User: The target is the small subunit of bacterial acetolactate synthase: MKYVISILMDDKIGALARITELFTSRGYNVDSICSGEAENVGTHRLTLVTGGDDQRINHILKLLKNIVYIFEVTLLKPDDSVSLELMLIKVKMNSENRARIIQLANAYEASIIEMNGKSASFRVVGSASLLDGMTDVFREFEIIELSRTGEAAIHK
The starting design is a 67-residue minibinder: GEAEVARELREEYERVLARAKGNRTVESVVAVQDPDDPERYQANLVIRNLDTGRIMRISETLRVPAQ
What does the site look like?

Expert: It combines a helical surface on the target, from Leu16 to Arg26, with a strand running from Asp31 to Glu37 and the nearby Ser147 to Thr149. All structures and outcomes here are computed predictions, with no experimental check. The starting binder has no reliable placement on the target.

User: Each step modifies the binder, starting from the running best. What does Lys21Ala + Ser59Pro do?

Expert: It is predicted to impair binding. Position 21 is in a loop and 59 in the third strand, where proline would remove a backbone hydrogen-bond donor. Neither design docks reliably, so the cause is uncertain.

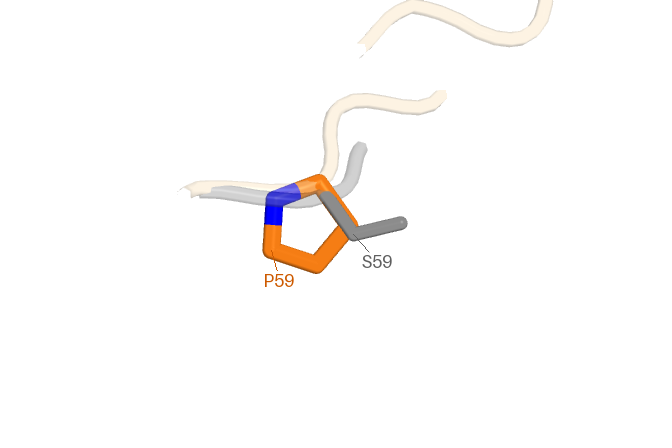
Ser59Pro, with the old binder laid onto the new pose, has the old side chain in gray and the new in orange; target residues, blue in close-ups, are too distant to appear. These views use one predicted model apiece and draw its polar contacts as dashes; a bond that most other predictions lack is treated as absent in the text.

User: And Met56Trp, in the third strand?

Expert: Predicted affinity decreases. A bulky ring replaces a flexible chain, but there is still no dependable pose to interpret.

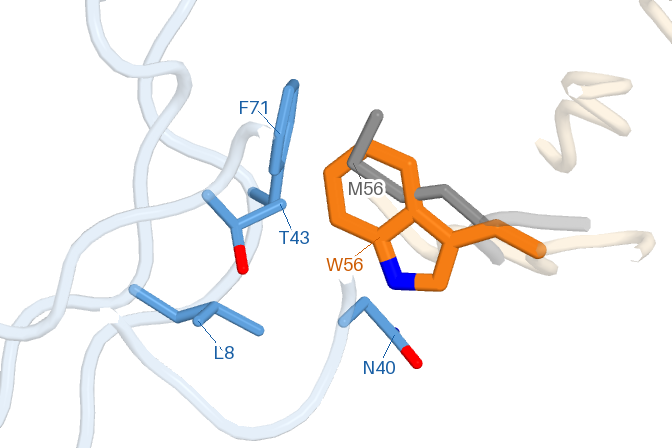
Met56Trp, with the old binder laid onto the new pose, near target Leu8, Asn40, Thr43 and Phe71.

User: What about Arg57Ala, next door?

Expert: This is predicted to be deleterious. It removes a long, positive side chain, and the binder's placement stays unresolved.

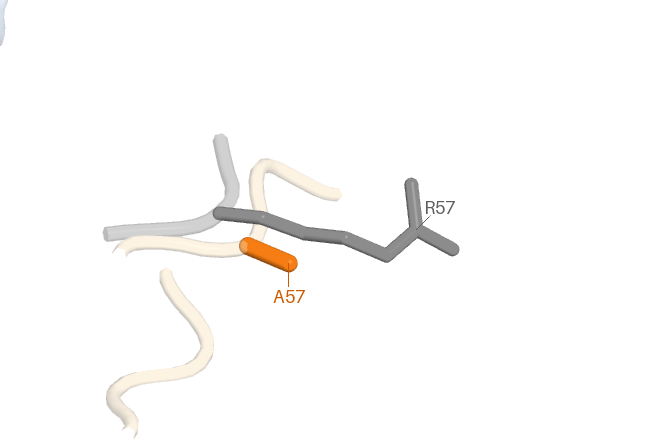
Arg57Ala, with the old binder laid onto the new pose and no target residue within range.

User: How does Glu60Arg fare?

Expert: Predicted affinity is lower. Reversing this third-strand charge yields no settled pose, so contacts cannot explain the result.

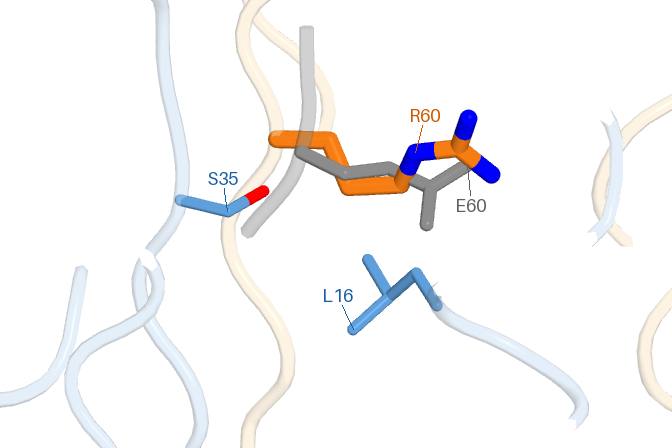
Glu60Arg beside target Leu16 and Ser35.

User: And Arg54Asn + Ser59Asp?

Expert: The pair is predicted to impair binding. Both make the third strand more negative, but docking remains uncertain and their effects cannot be separated.

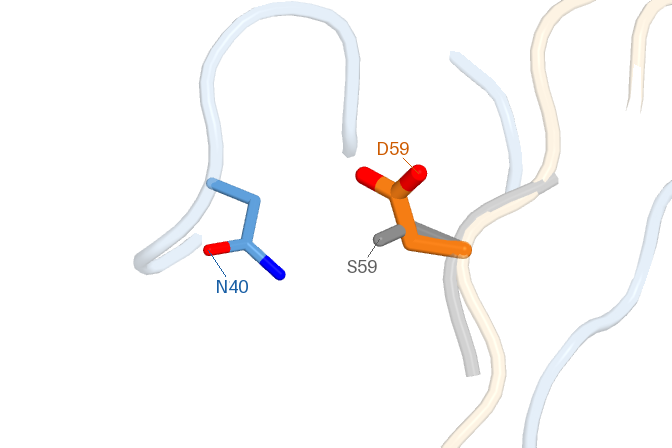
Ser59Asp, with the old binder laid onto the new pose, near target Asn40.

User: What happens with Glu2Asp + Ile55Val?

Expert: Predicted affinity increases, and this becomes the running best. A credible pose appears, with the binder's third strand paired against the target's strand. Asp2, in the first helix, makes no lasting contact, and Val55 only grazes target Val30 and Asp31. These contacts do not explain the gain, and neither replacement can take the credit alone.

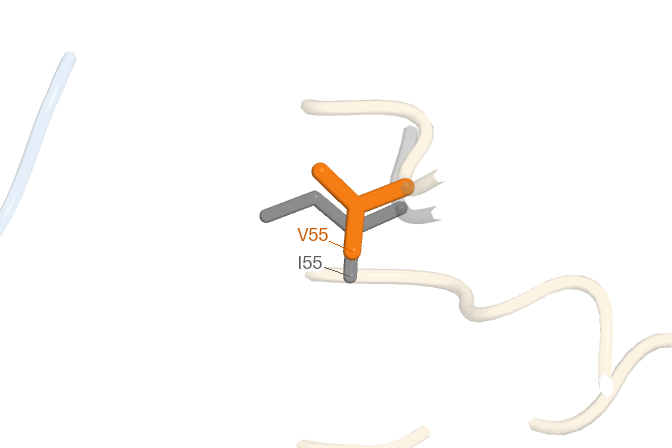
Ile55Val, with no target residue near enough to draw.

User: Next is Asn44Asp + Arg57Lys.

Expert: Predicted affinity falls sharply, and the pose is no longer reliable. Asn44, in the second strand, only brushes target Ser147, Arg148 and Thr149. Arg57 forms backbone hydrogen bonds with target Asp31 and Ile33 and rests against target Arg148 despite their like charges. Lysine lacks arginine's flat, stackable end, which may matter, but Asp44 could equally be responsible.

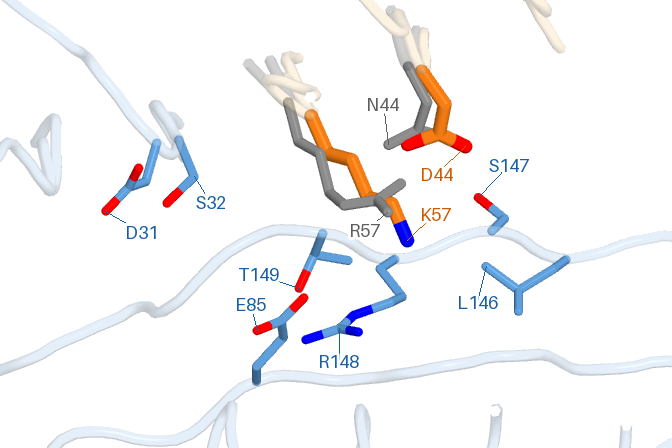
Asn44Asp + Arg57Lys, laid onto the earlier pose, near target Asp31, Ser32 and Ser147 to Thr149.

User: What about Val55Ala?

Expert: It is predicted to be strongly deleterious. The binder loses its defined placement, although Val55 hardly touches the target. Valine favors strand conformations more than alanine does, so it may support the binding strand's shape.

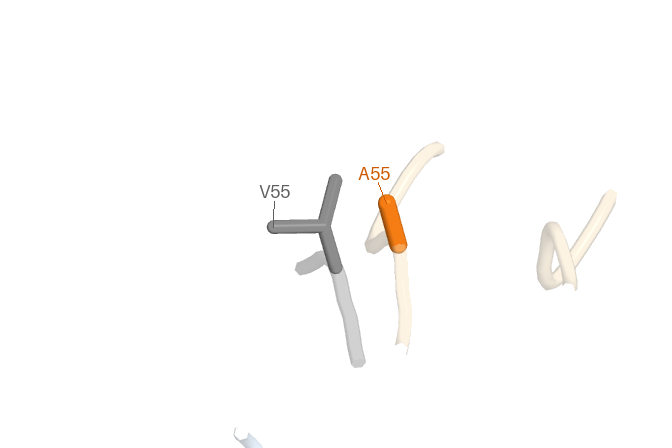
Val55Ala, with no target residue within range.

User: And Met56Phe + Arg57Ile?

Expert: Predicted affinity is much lower, with no trustworthy pose. In the running best, Met56 lies against target Thr20, Thr24 and Val30. A rigid ring may fit there less well, echoing the tryptophan result, but the pair also removes Arg57's side-chain contact with target Arg148.

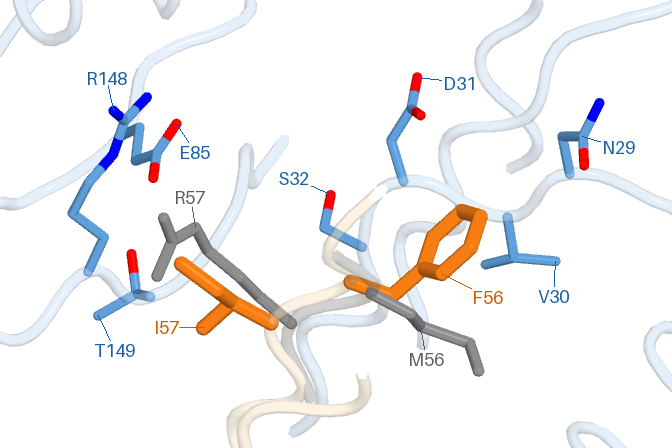
Met56Phe + Arg57Ile, laid onto the earlier pose, near target Asn29 to Ser32, Arg148 and Thr149.

User: What does Glu60Met do?

Expert: It is predicted to improve binding greatly and is carried forward. Both side chains sit against target Leu16, but methionine offers that leucine a nonpolar partner instead of a charge, a likely reason that also fits arginine's poor showing. Meanwhile, binder Tyr13 gains a hydrogen bond to the backbone of target Ala17, and binder Tyr13 and Ile58 lose their packing with target Leu16.

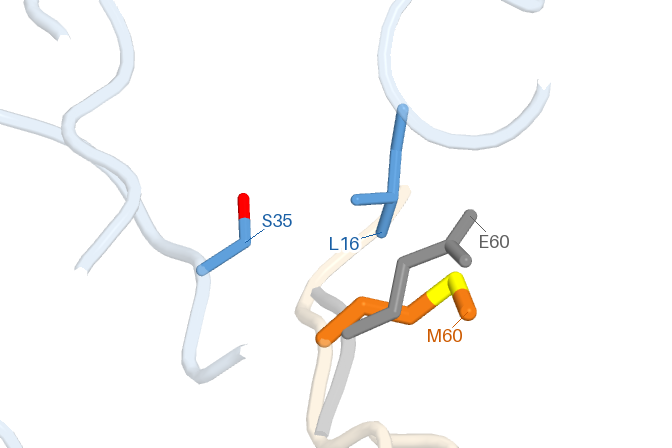
Glu60Met beside target Leu16 and Ser35.

User: How about Glu12Gln + Glu14Arg, in the first helix?

Expert: Predicted affinity drops steeply, and the docking becomes uncertain. Beforehand, Glu12 rests on target Ala17, while Glu14 has no consistent target contact. Losing two negative charges could affect the helix or its placement, but this step cannot distinguish the replacements.

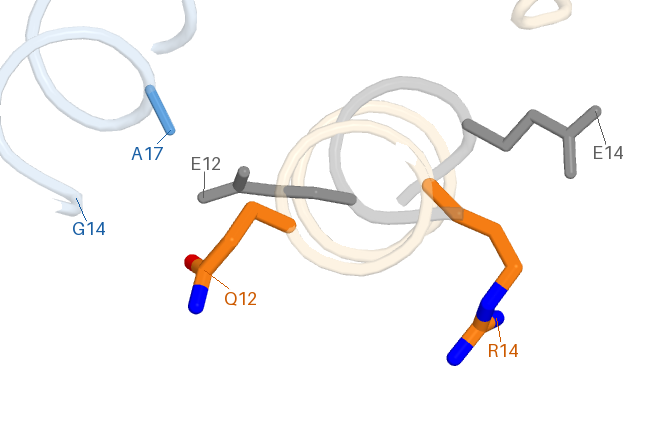
Glu12Gln + Glu14Arg near target Gly14 and Ala17.

User: And Ser59Asn + Met60Leu?

Expert: Together they are predicted to impair binding severely. Asn59 keeps serine's backbone bonds to target Ile33 and Ser35 and adds a hydrogen bond to the backbone of target Thr149, but loses the packing on target Cys34. Leu60 still meets target Leu16.

Elsewhere, binder Tyr13 switches its hydrogen bond from target Ala17 to Thr20, and binder Lys21 loses target Thr24 and Gly27. Binder Thr61 and Leu62 pick up target His44 and Ile13, respectively. The binder seems to shift at a net cost, and either replacement could be the cause.

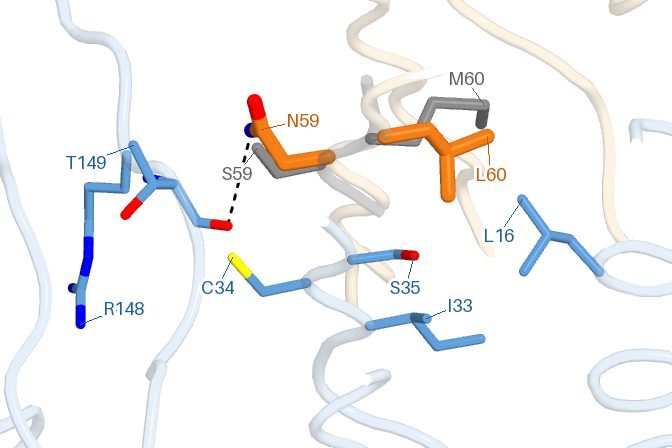
Ser59Asn + Met60Leu among target Leu16, Ile33 to Ser35, Arg148 and Thr149.

User: What about Glu12Phe?

Expert: Predicted affinity decreases markedly. The ring keeps the contact with target Ala17 and reaches target Gly14, while binder Ala20 gains target Ser25. However, binder Tyr13 loses its hydrogen bond, and binder Val16 leaves target Ala17 and Thr20. The extra bulk may unseat the helix.

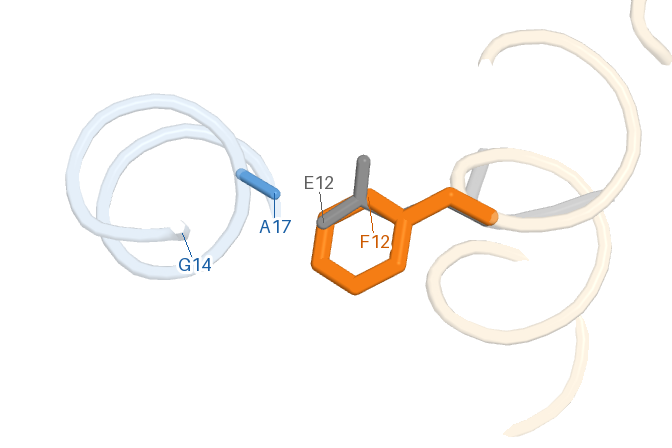
Glu12Phe beside target Gly14 and Ala17.

User: How does Tyr13Val + Lys21Tyr fare?

Expert: It is predicted to be highly deleterious, leaving no clear pose. In the running best, Tyr13 covers target Ala17 and Thr20 and hydrogen-bonds to the Ala17 backbone, which valine's side chain cannot do. Lys21 makes a backbone bond with target Thr24 and touches target Gly27. Two anchoring points change at once, so the blame is unresolved.

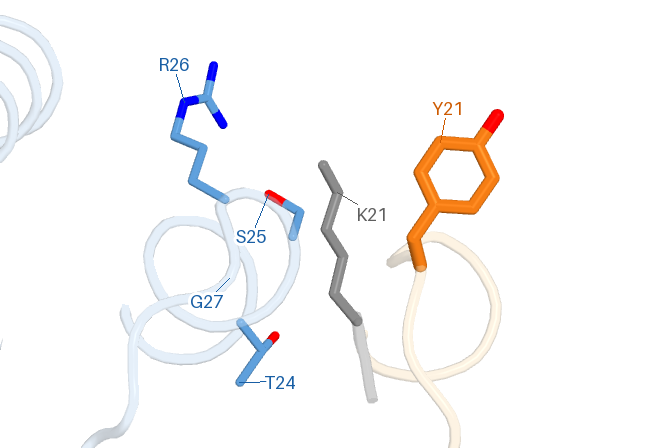
Lys21Tyr beside target Thr24, Ser25, Arg26 and Gly27.

User: And Tyr13Trp on its own?

Expert: Predicted affinity is far lower. Tryptophan contacts target Leu16, Ala17 and Thr20, but the hydrogen bond disappears. Binder Glu12 also loses target Ala17, binder Val16 loses target Thr20, and binder Lys21 loses its bond to target Thr24. Tyrosine's size and hydroxyl appear to seat the helix better than a larger ring does.

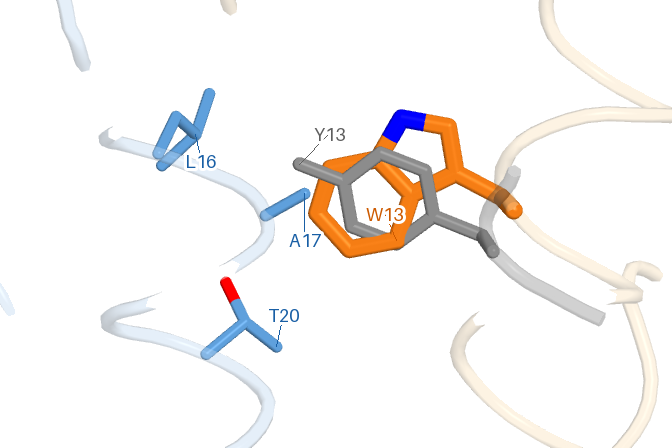
Tyr13Trp against target Leu16, Ala17 and Thr20.

User: What happens with Glu14Arg + Arg24Tyr?

Expert: The pair is predicted to be beneficial and becomes the running best. Position 14 still has no regular target contact. In the first strand, Arg24 skims target Thr24, Tyr28 and Asn29, and Tyr24 skims just the last two. Binder Lys21 gains packing on target Arg26, but the contacts explain little of the improvement. Since Arg14 is tolerated here, Glu12Gln becomes the likelier culprit in the earlier pairing.

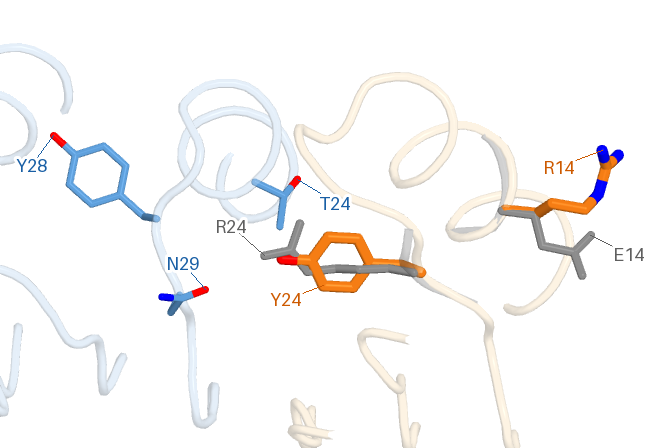
Glu14Arg + Arg24Tyr, with target Thr24, Tyr28 and Asn29.

User: And Arg57Ser + Ser59Met?

Expert: Predicted affinity decreases, although both positions keep their backbone bonds to the target's strand. Ser57 removes the like-charge pairing and hydrogen-bonds to the backbone of target Arg148, but no longer packs on that residue. Met59 retains target Thr149 and loses target Cys34. The lost packing may outweigh any electrostatic relief, though neither replacement is isolated.

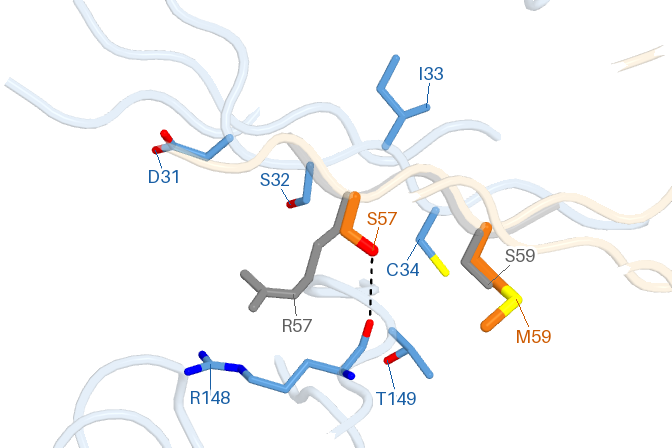
Arg57Ser + Ser59Met near target Asp31 to Cys34, Arg148 and Thr149.

User: What does Ala20Gly do?

Expert: It is predicted to impair binding. Ala20, in the loop after the first helix, sits on target Thr24, whereas glycine merely grazes target Ser25. Binder Val16 loses target Thr20, and binder Lys21 loses target Arg26 and Gly27. New packing of binder Tyr24 on target Thr24 and binder Arg54 on target Asn29 does not compensate. The methyl group probably both fills space and restrains the loop.

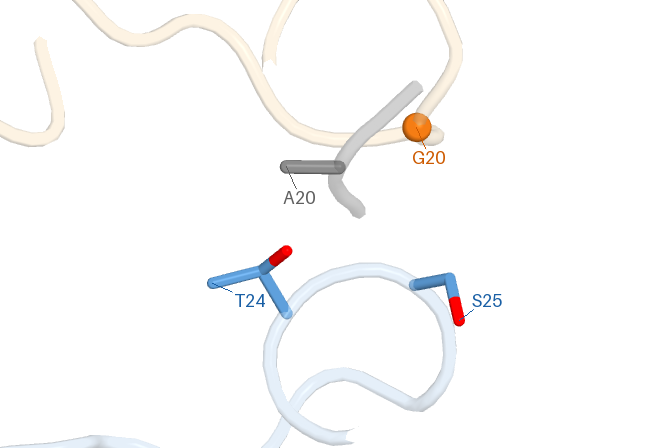
Ala20Gly beside target Thr24 and Ser25.

User: And Arg19His?

Expert: It is predicted to be about neutral, so Arg19 stays. At this first-helix position, a salt bridge with target Glu21 becomes a hydrogen bond, suggesting that either polar partner will serve.

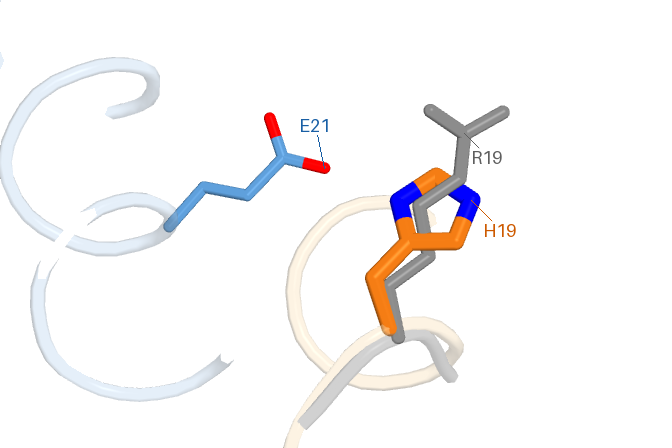
Arg19His beside target Glu21.

User: Which design is best overall?

Expert: It carries Glu2Asp + Glu14Arg + Arg24Tyr + Ile55Val + Glu60Met. Its interface is modelled with confidence, and its predicted affinity is far higher than at the start.

Its sequence is: GDAEVARELREEYRRVLARAKGNYTVESVVAVQDPDDPERYQANLVIRNLDTGRVMRISMTLRVPAQ

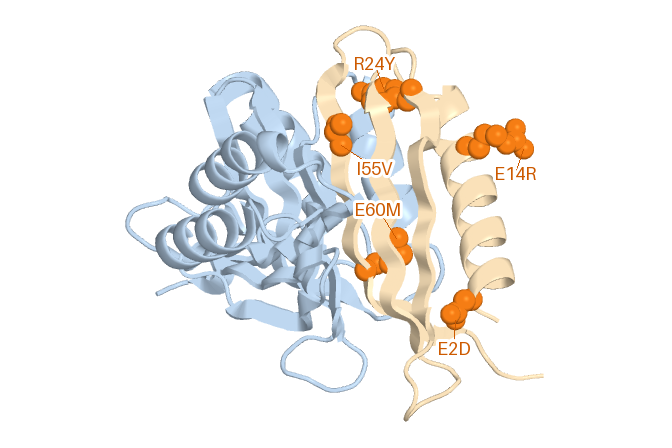
The final complex, with the target pale blue, the binder pale orange and the side chains that differ from the start as orange spheres.

User: What does this target want from a binder?

Expert: The predictions favor a paired strand flanked by a closely fitted helix and loop. Binder Arg57, Ser59 and Thr61 make backbone bonds along target Asp31, Ile33 and Ser35. Nonpolar Met56, Ile58 and Met60 cover target Thr20, Val30, Ile33 and Leu16, with methionine clearly preferred to a charge at 60. Valine suits position 55 despite little contact. Arg57 and the small Ser59 are worth keeping, although most evidence for them comes from paired replacements.

Against the target's helix, the predictions favor binder Glu12, Tyr13 with its hydrogen bond to target Ala17, and a compact nonpolar Val16. Binder Ala20 and Lys21 hold the loop against target Thr24 to Gly27. Binder Arg19, Arg40 and Arg54 form salt bridges with target Glu21, Glu37 and Asp31, respectively, and histidine also serves at 19.

The predictions argue against bulkier rings at binder positions 12, 13 and probably 56, a charge at 60, and trimming the side chain at 20 or 55 any further.